The target is CcmA, a bactofilin-family protein from Chitinophagaceae, with the sequence: MLKLLSLIRKNGICCIPKGAVVHGGIDVSVPLYVYGTIYGEVKAGALVYLGNTGSIVGNVHAARLVVYGQIQGEIMISGEAKMMNSANIIGNISASPLVIDKDARIDGQVNAIHQSAADNNDTAPTQPPRWI

The starting design is a 76-residue minibinder: SEFEKLLKQFEKAKTYEERESILMKMLAVVQNTPLSKKQRAKRIKVLQYIPEFIGEDLSPEEREKLYEKYMKILNN

Computed backbone of the complex, before any changes:
Amino acid sequence: MLKLLSLIRKNGICCIPKGAVVHGGIDVSVPLYVYGTIYGEVKAGALVYLGNTGSIVGNVHAARLVVYGQIQGEIMISGEAKMMNSANIIGNISASPLVIDKDARIDGQVNAIHQSAADNNDTAPTQPPRWI
Amino acid sequence: SEFEKLLKQFEKAKTYEERESILMKMLAVVQNTPLSKKQRAKRIKVLQYIPEFIGEDLSPEEREKLYEKYMKILNN
């Protein structure tokens, strides 16, 4: 019974539409696509995608992150994070690997293995400690 | 299928805004259309790749390669 519920969740997505405003945290196990605004902590067991209209004010914990929009807070990604060309980040970022577009704006510290075209892992895990 | 039509439109789209709009429509199709488990899983897999390429300034050849990659996922 619990296995069936887990499989059903794997086949879902969560979408916060443009113009939506969420007060409070989000904790989902499925991919999360954000075009609206979230005031609170974001926890996702899979991808978090923040579209260019999206905004998060709060901390972000996710397995994977792709950002075009704005984040103000601490970002802790257990896997890959990509800060795309319109990304605007205020706060610190932890991810391994971390890909930052030359046009992305980041005001804070970056704690990550910056990954380019080649992955030359030096024996460190490709994933930081499981963030939750 | 409507999802495959949208995927072709994504490949042809020339602006950031067009590609974002198409992604939102693709998300809606997956959320609102009756799909088998297999069909849904494949489409969600494609939807997790697409965000990386919304803002990219790719050549037409590179976009066609991505389209072919996504179609392989859907047909696998």

The site is a surface of strands and loops on which target Tyr33, Tyr35, Tyr49 and Tyr68 are joined by a nonpolar patch around Ile13 and a charged group of Arg64, Glu80 and Lys82. The binder meets it mainly with its second and third helices. All structures and binding outcomes here are computed, with no measurement behind them. Each candidate is made from, and compared with, the current lead, initially the starting design.

The first candidate changes binder Glu20 to Pro and Phe53 to Asn, and its predicted binding is far worse. Glu20 normally hydrogen-bonds to target Tyr49, whereas Phe53 only grazes target Tyr68. Proline cannot make that bond and may distort the second helix, but the candidate cannot be placed reliably, and the two effects are inseparable.

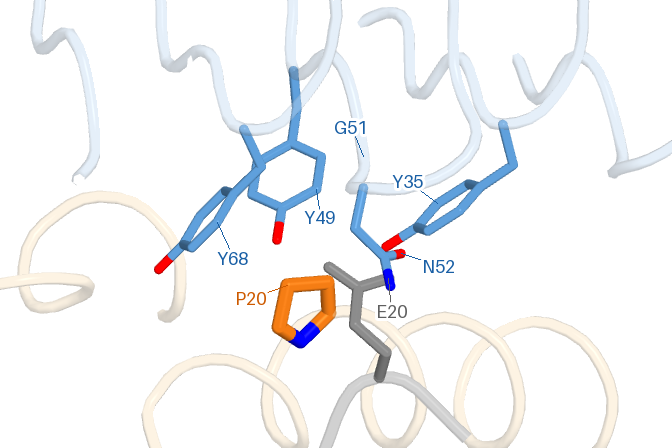
Binder Glu20 to Pro near target Tyr35 and Tyr49, with the old side chain gray, the new one orange and target residues blue. Only one of the repeated predictions is pictured each time, with dashes for its possible hydrogen bonds; some don't hold up in repeat predictions, and the text doesn't count them.

With Leu27 changed to Gln, the binder is predicted to engage the target far better. Leucine rests against target Ile13 and Tyr33; glutamine keeps both contacts, reaches Cys15 and Tyr35, and hydrogen-bonds to the latter. Binder Tyr16 also gains a hydrogen bond to target Tyr49. An amide probably suits this partly polar surface better than a purely nonpolar side chain does. This candidate becomes the current lead.

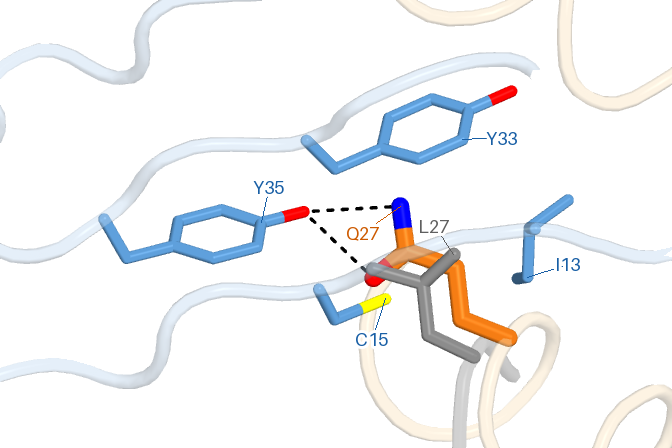
Binder Leu27 to Gln beside target Ile13, Cys15, Tyr33 and Tyr35.

Met24 to Trp, in the binder's second helix, disfavors computed binding. Methionine lies against target Lys18 and Tyr35, while tryptophan keeps Tyr35 and exchanges Lys18 for Cys15 and Pro17. The rigid indole may fit less comfortably than a flexible chain.

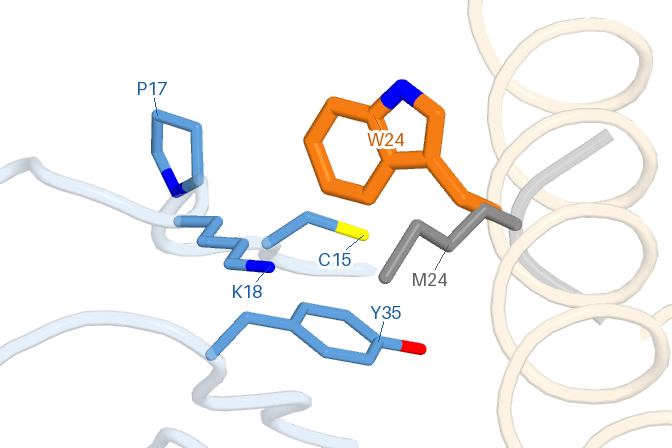
Binder Met24 to Trp with target Cys15, Pro17, Lys18 and Tyr35.

For binder Tyr16 to Phe together with Glu52 to Lys, predicted affinity declines steeply. Phenylalanine preserves packing against target Asn52 and Tyr68 but loses the hydrogen bonds to Tyr49 and the Asn52 backbone. Lysine trades a salt bridge with target Lys82 for one with Glu80, leaving its positive charge near Lys82. Either change could contribute.

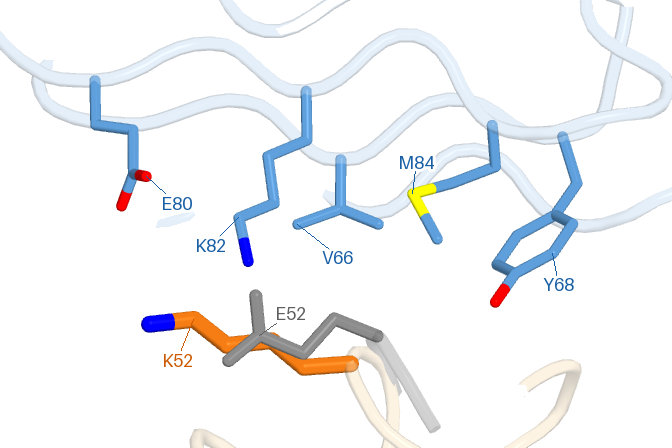
Binder Glu52 to Lys near target Val66, Glu80 and Lys82.

If binder Lys45 to Tyr and Asp57 to Lys are introduced, the prediction is improved binding. Position 45, in the third helix, and position 57, in the following loop, make no persistent target contact before or after, so the contacts leave the gain unexplained. Both substitutions join Gln27 in the current lead.

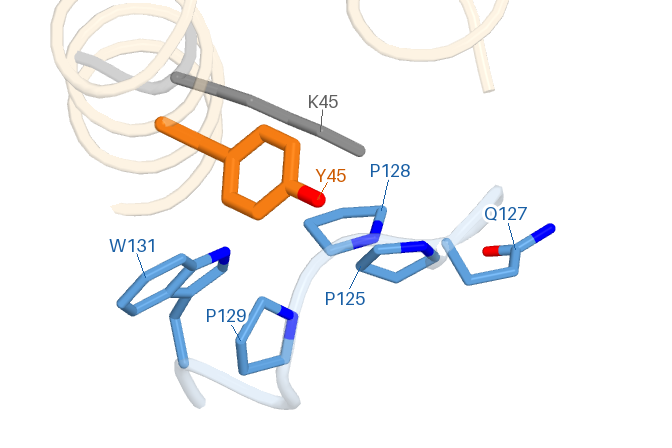
Binder Lys45 to Tyr with target Pro125, Gln127, Pro128, Pro129 and Trp131.

Carrying Leu66 to Ala, the binder forms a weaker modelled interaction than the current lead. Neither side chain at this fourth-helix position holds a target contact, yet binder Glu52 loses its packing against target Val66. The leucine may support the interface indirectly through the fold.

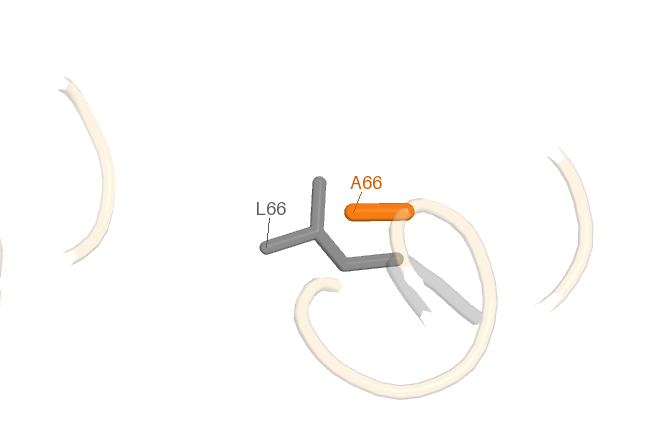
Binder Leu66 to Ala, with no target residue close enough to draw.

Predicted binding after binder Phe53 to Tyr is about on par with that of the current lead. Either ring, on the third helix, merely brushes target Tyr68, so the added hydroxyl appears to have little to do. The lead keeps phenylalanine.

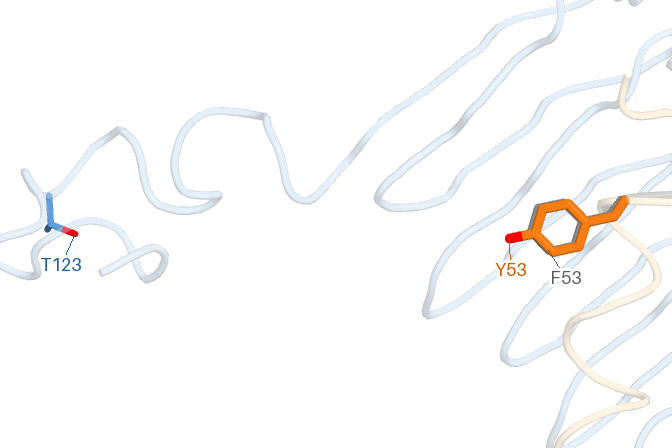
Binder Phe53 to Tyr with target Thr123.

With Gln31 to Met and Glu52 to Asp in place, the binder is expected to engage the target far less well. Methionine retains contact with target Ile13 and adds Cys15. Aspartate keeps the salt bridges to target Arg64 and Lys82 but loses the Val66 packing and a backbone hydrogen bond to Tyr68. Reach may therefore matter alongside charge, although methionine could also be responsible.

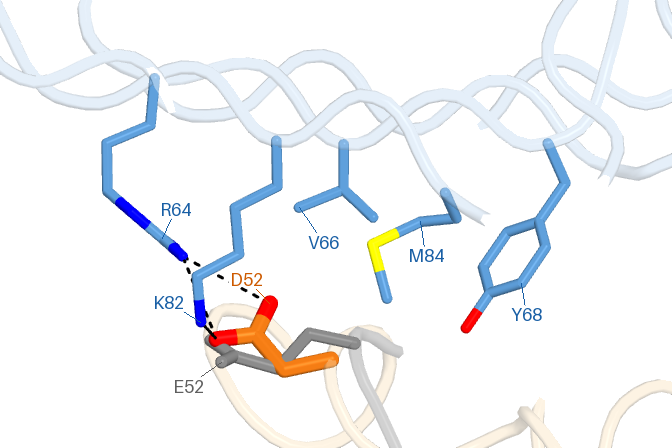
Binder Glu52 to Asp among target Arg64, Val66, Tyr68 and Lys82.

Tyr16 to Thr, in the binder's second helix, is predicted to disfavor binding. Tyrosine packs against target Asn52 and Tyr68 and hydrogen-bonds to Tyr49 and the Asn52 backbone, whereas threonine scarcely reaches Asn52. Binder Glu20 picks up a bond to that backbone, apparently too little to compensate, and binder Glu52 loses contact with target Val66.

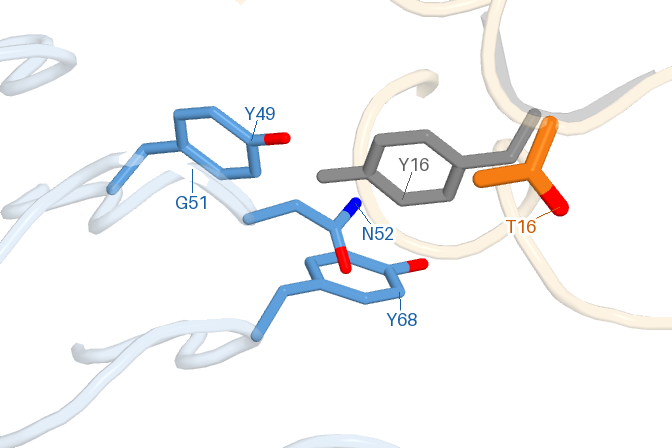
Binder Tyr16 to Thr near target Tyr49, Asn52 and Tyr68.

Computed affinity for binder Glu20 to Met falls far below that of the current lead. Glutamate lies against target Tyr35 while hydrogen-bonding to Tyr49. Methionine offers similar length without the carboxylate, and no dependable bound arrangement emerges, suggesting that bulk alone is insufficient here.

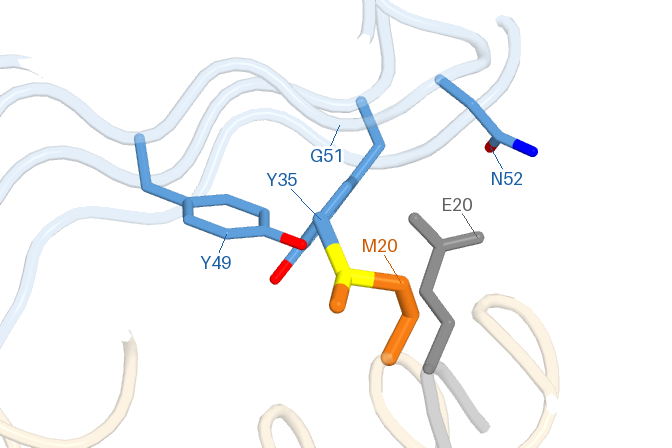
Binder Glu20 to Met near target Tyr35, Tyr49 and Asn52.

If Ile44 in the binder's third helix becomes Tyr, binding is expected to be severely impaired. Isoleucine fits against target Asn11, Gly12, Ile13 and Pro31; tyrosine keeps all but Pro31. Binder Arg40 also loses target Asn11, and binder Glu52 loses target Val66, as though the larger ring displaces the helix.

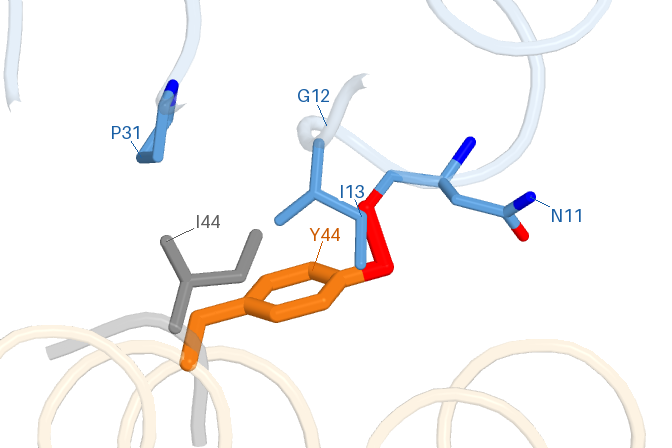
Binder Ile44 to Tyr beside target Asn11, Gly12, Ile13 and Pro31.

Carrying Glu20 to Gln and Ile73 to Val, the binder forms a much weaker predicted interaction. Glutamine keeps the contacts with target Tyr35 and Tyr49 and adds a hydrogen bond to Tyr35. However, binder Tyr16 exchanges its bond to target Tyr49 for one to Asn52, and binder Ile44 and Glu52 lose target Asn11 and Val66, respectively. Position 73 has no lasting target contact in either form. The missing charge is a plausible cause, though an effect of valine on the fourth helix cannot be excluded.

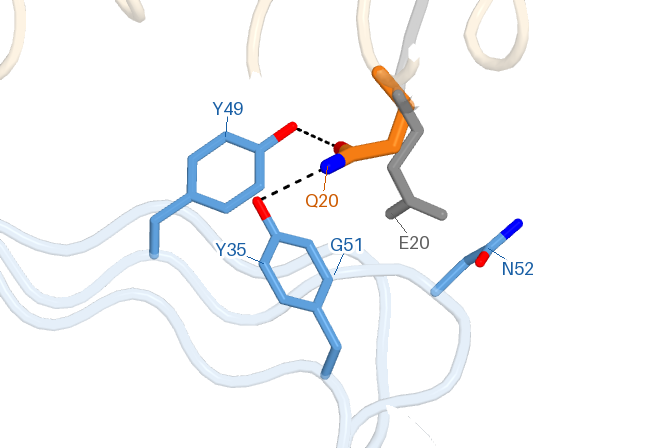
Binder Glu20 to Gln with target Tyr35, Tyr49 and Asn52.

Modelled binding after binder Glu20 to Leu and Ala41 to Ile is far worse than that of the current lead. Leucine cannot reproduce the hydrogen bond to target Tyr49, and isoleucine adds bulk where alanine only skims target Asn11. The candidate's placement is too uncertain to describe new contacts.

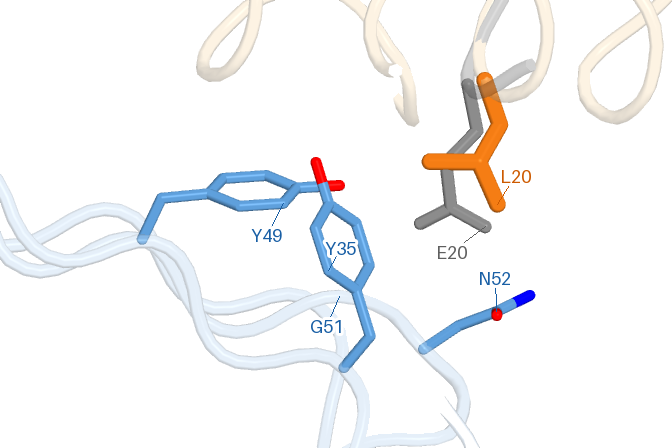
Binder Glu20 to Leu, laid onto the earlier design's pose, near target Tyr35 and Tyr49.

With Glu52 changed to Phe, the binder engages the target far less well in the prediction. The ring spreads over target Leu47, Arg64, Val66, Glu80 and Lys82, and the backbone hydrogen bond shifts from Tyr68 to Lys82. The salt bridges to Arg64 and Lys82 disappear, and broader packing seems a poor replacement on so charged a patch.

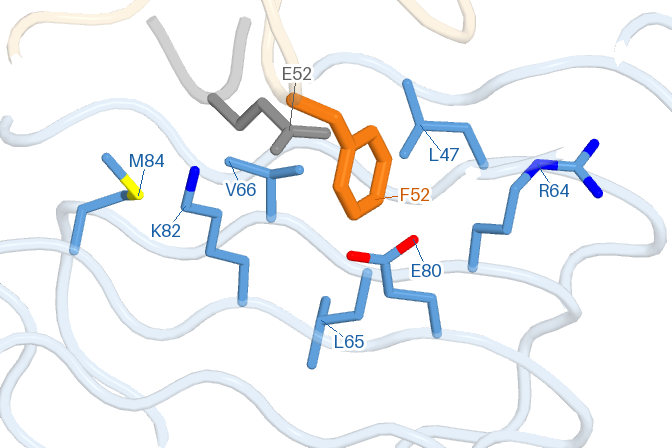
Binder Glu52 to Phe among target Leu47, Arg64, Val66, Glu80 and Lys82.

Glu20 to Ile in the binder strongly disfavors predicted binding. The branched, nonpolar side chain cannot hydrogen-bond to target Tyr49, and no trustworthy complex is obtained. As in every other substitution here, the carboxylate is lost, which may be the common cause.

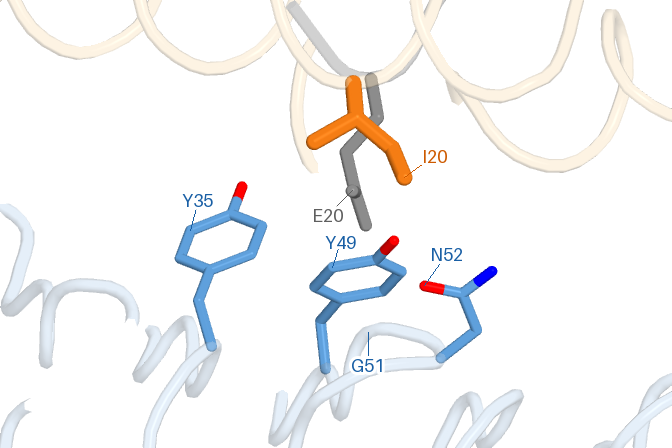
Binder Glu20 to Ile, laid onto the earlier design's pose, near target Tyr35 and Tyr49.

For binder Gln27 to Ala with Tyr45 to Gln, expected affinity drops sharply. Alanine lacks the amide that bonds to target Tyr35 and probably the reach to cover Ile13, Cys15 and Tyr33. No reliable placement confirms this, and Tyr45, despite lacking a stable target contact, may also matter.

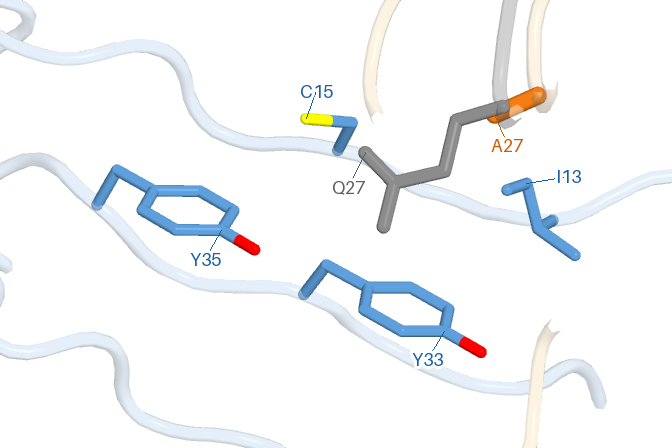
Binder Gln27 to Ala beside target Ile13, Cys15, Tyr33 and Tyr35.

If binder Leu23 to Asn and Gln27 to Ser are introduced, predicted binding is greatly impaired. Position 23 gives up packing against target Tyr49 and instead hydrogen-bonds to Tyr33 and Tyr35, while serine retains only the Tyr33 contact. Binder Leu47 and Pro51 gain packing against target Ile13 and Tyr33, respectively, but binder Tyr16 loses its bond to target Tyr49, and binder Gln31 leaves target Ile13. The new contacts apparently do not repay those lost.

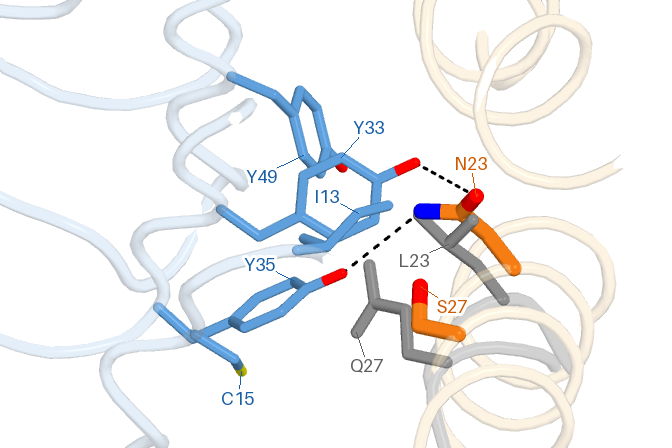
Binder Gln27 to Ser and Leu23 to Asn with target Ile13, Tyr33, Tyr35 and Tyr49.

The best design overall carries Leu27 to Gln, Lys45 to Tyr and Asp57 to Lys. Its interface is modelled with confidence, and its predicted binding is far better than that of the starting design.

Its sequence is: SEFEKLLKQFEKAKTYEERESILMKMQAVVQNTPLSKKQRAKRIYVLQYIPEFIGEKLSPEEREKLYEKYMKILNN

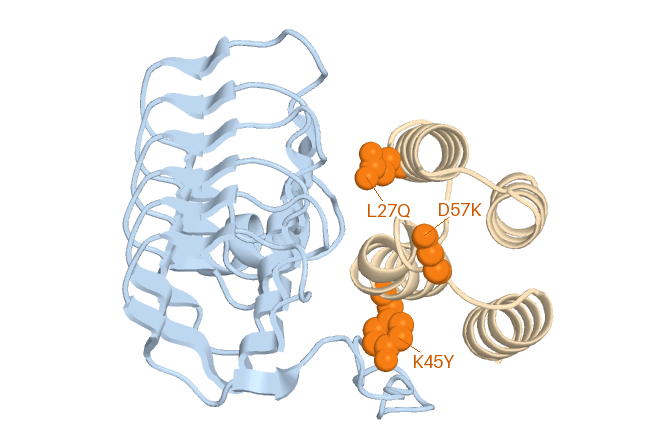
The final complex, with the target pale blue, the binder pale orange and side chains that differ from the start as orange spheres.

Against this target, the predictions favor side chains that both pack against the tyrosines and hydrogen-bond to them. On the binder's second helix, that means tyrosine at 16, glutamate at 20 and glutamine at 27, supported by Leu23 and the flexible Met24. On the third, they favor a compact nonpolar residue at 44 and glutamate at 52, which reaches target Val66 while pairing with Arg64 and Lys82. Binder Leu66 and the Tyr45 and Lys57 pair are worth retaining, although direct contacts do not explain their value. The predictions argue against removing either glutamate, shortening the side chains at 16 or, probably, 27, and placing large aromatic rings at 24, 44 or 52.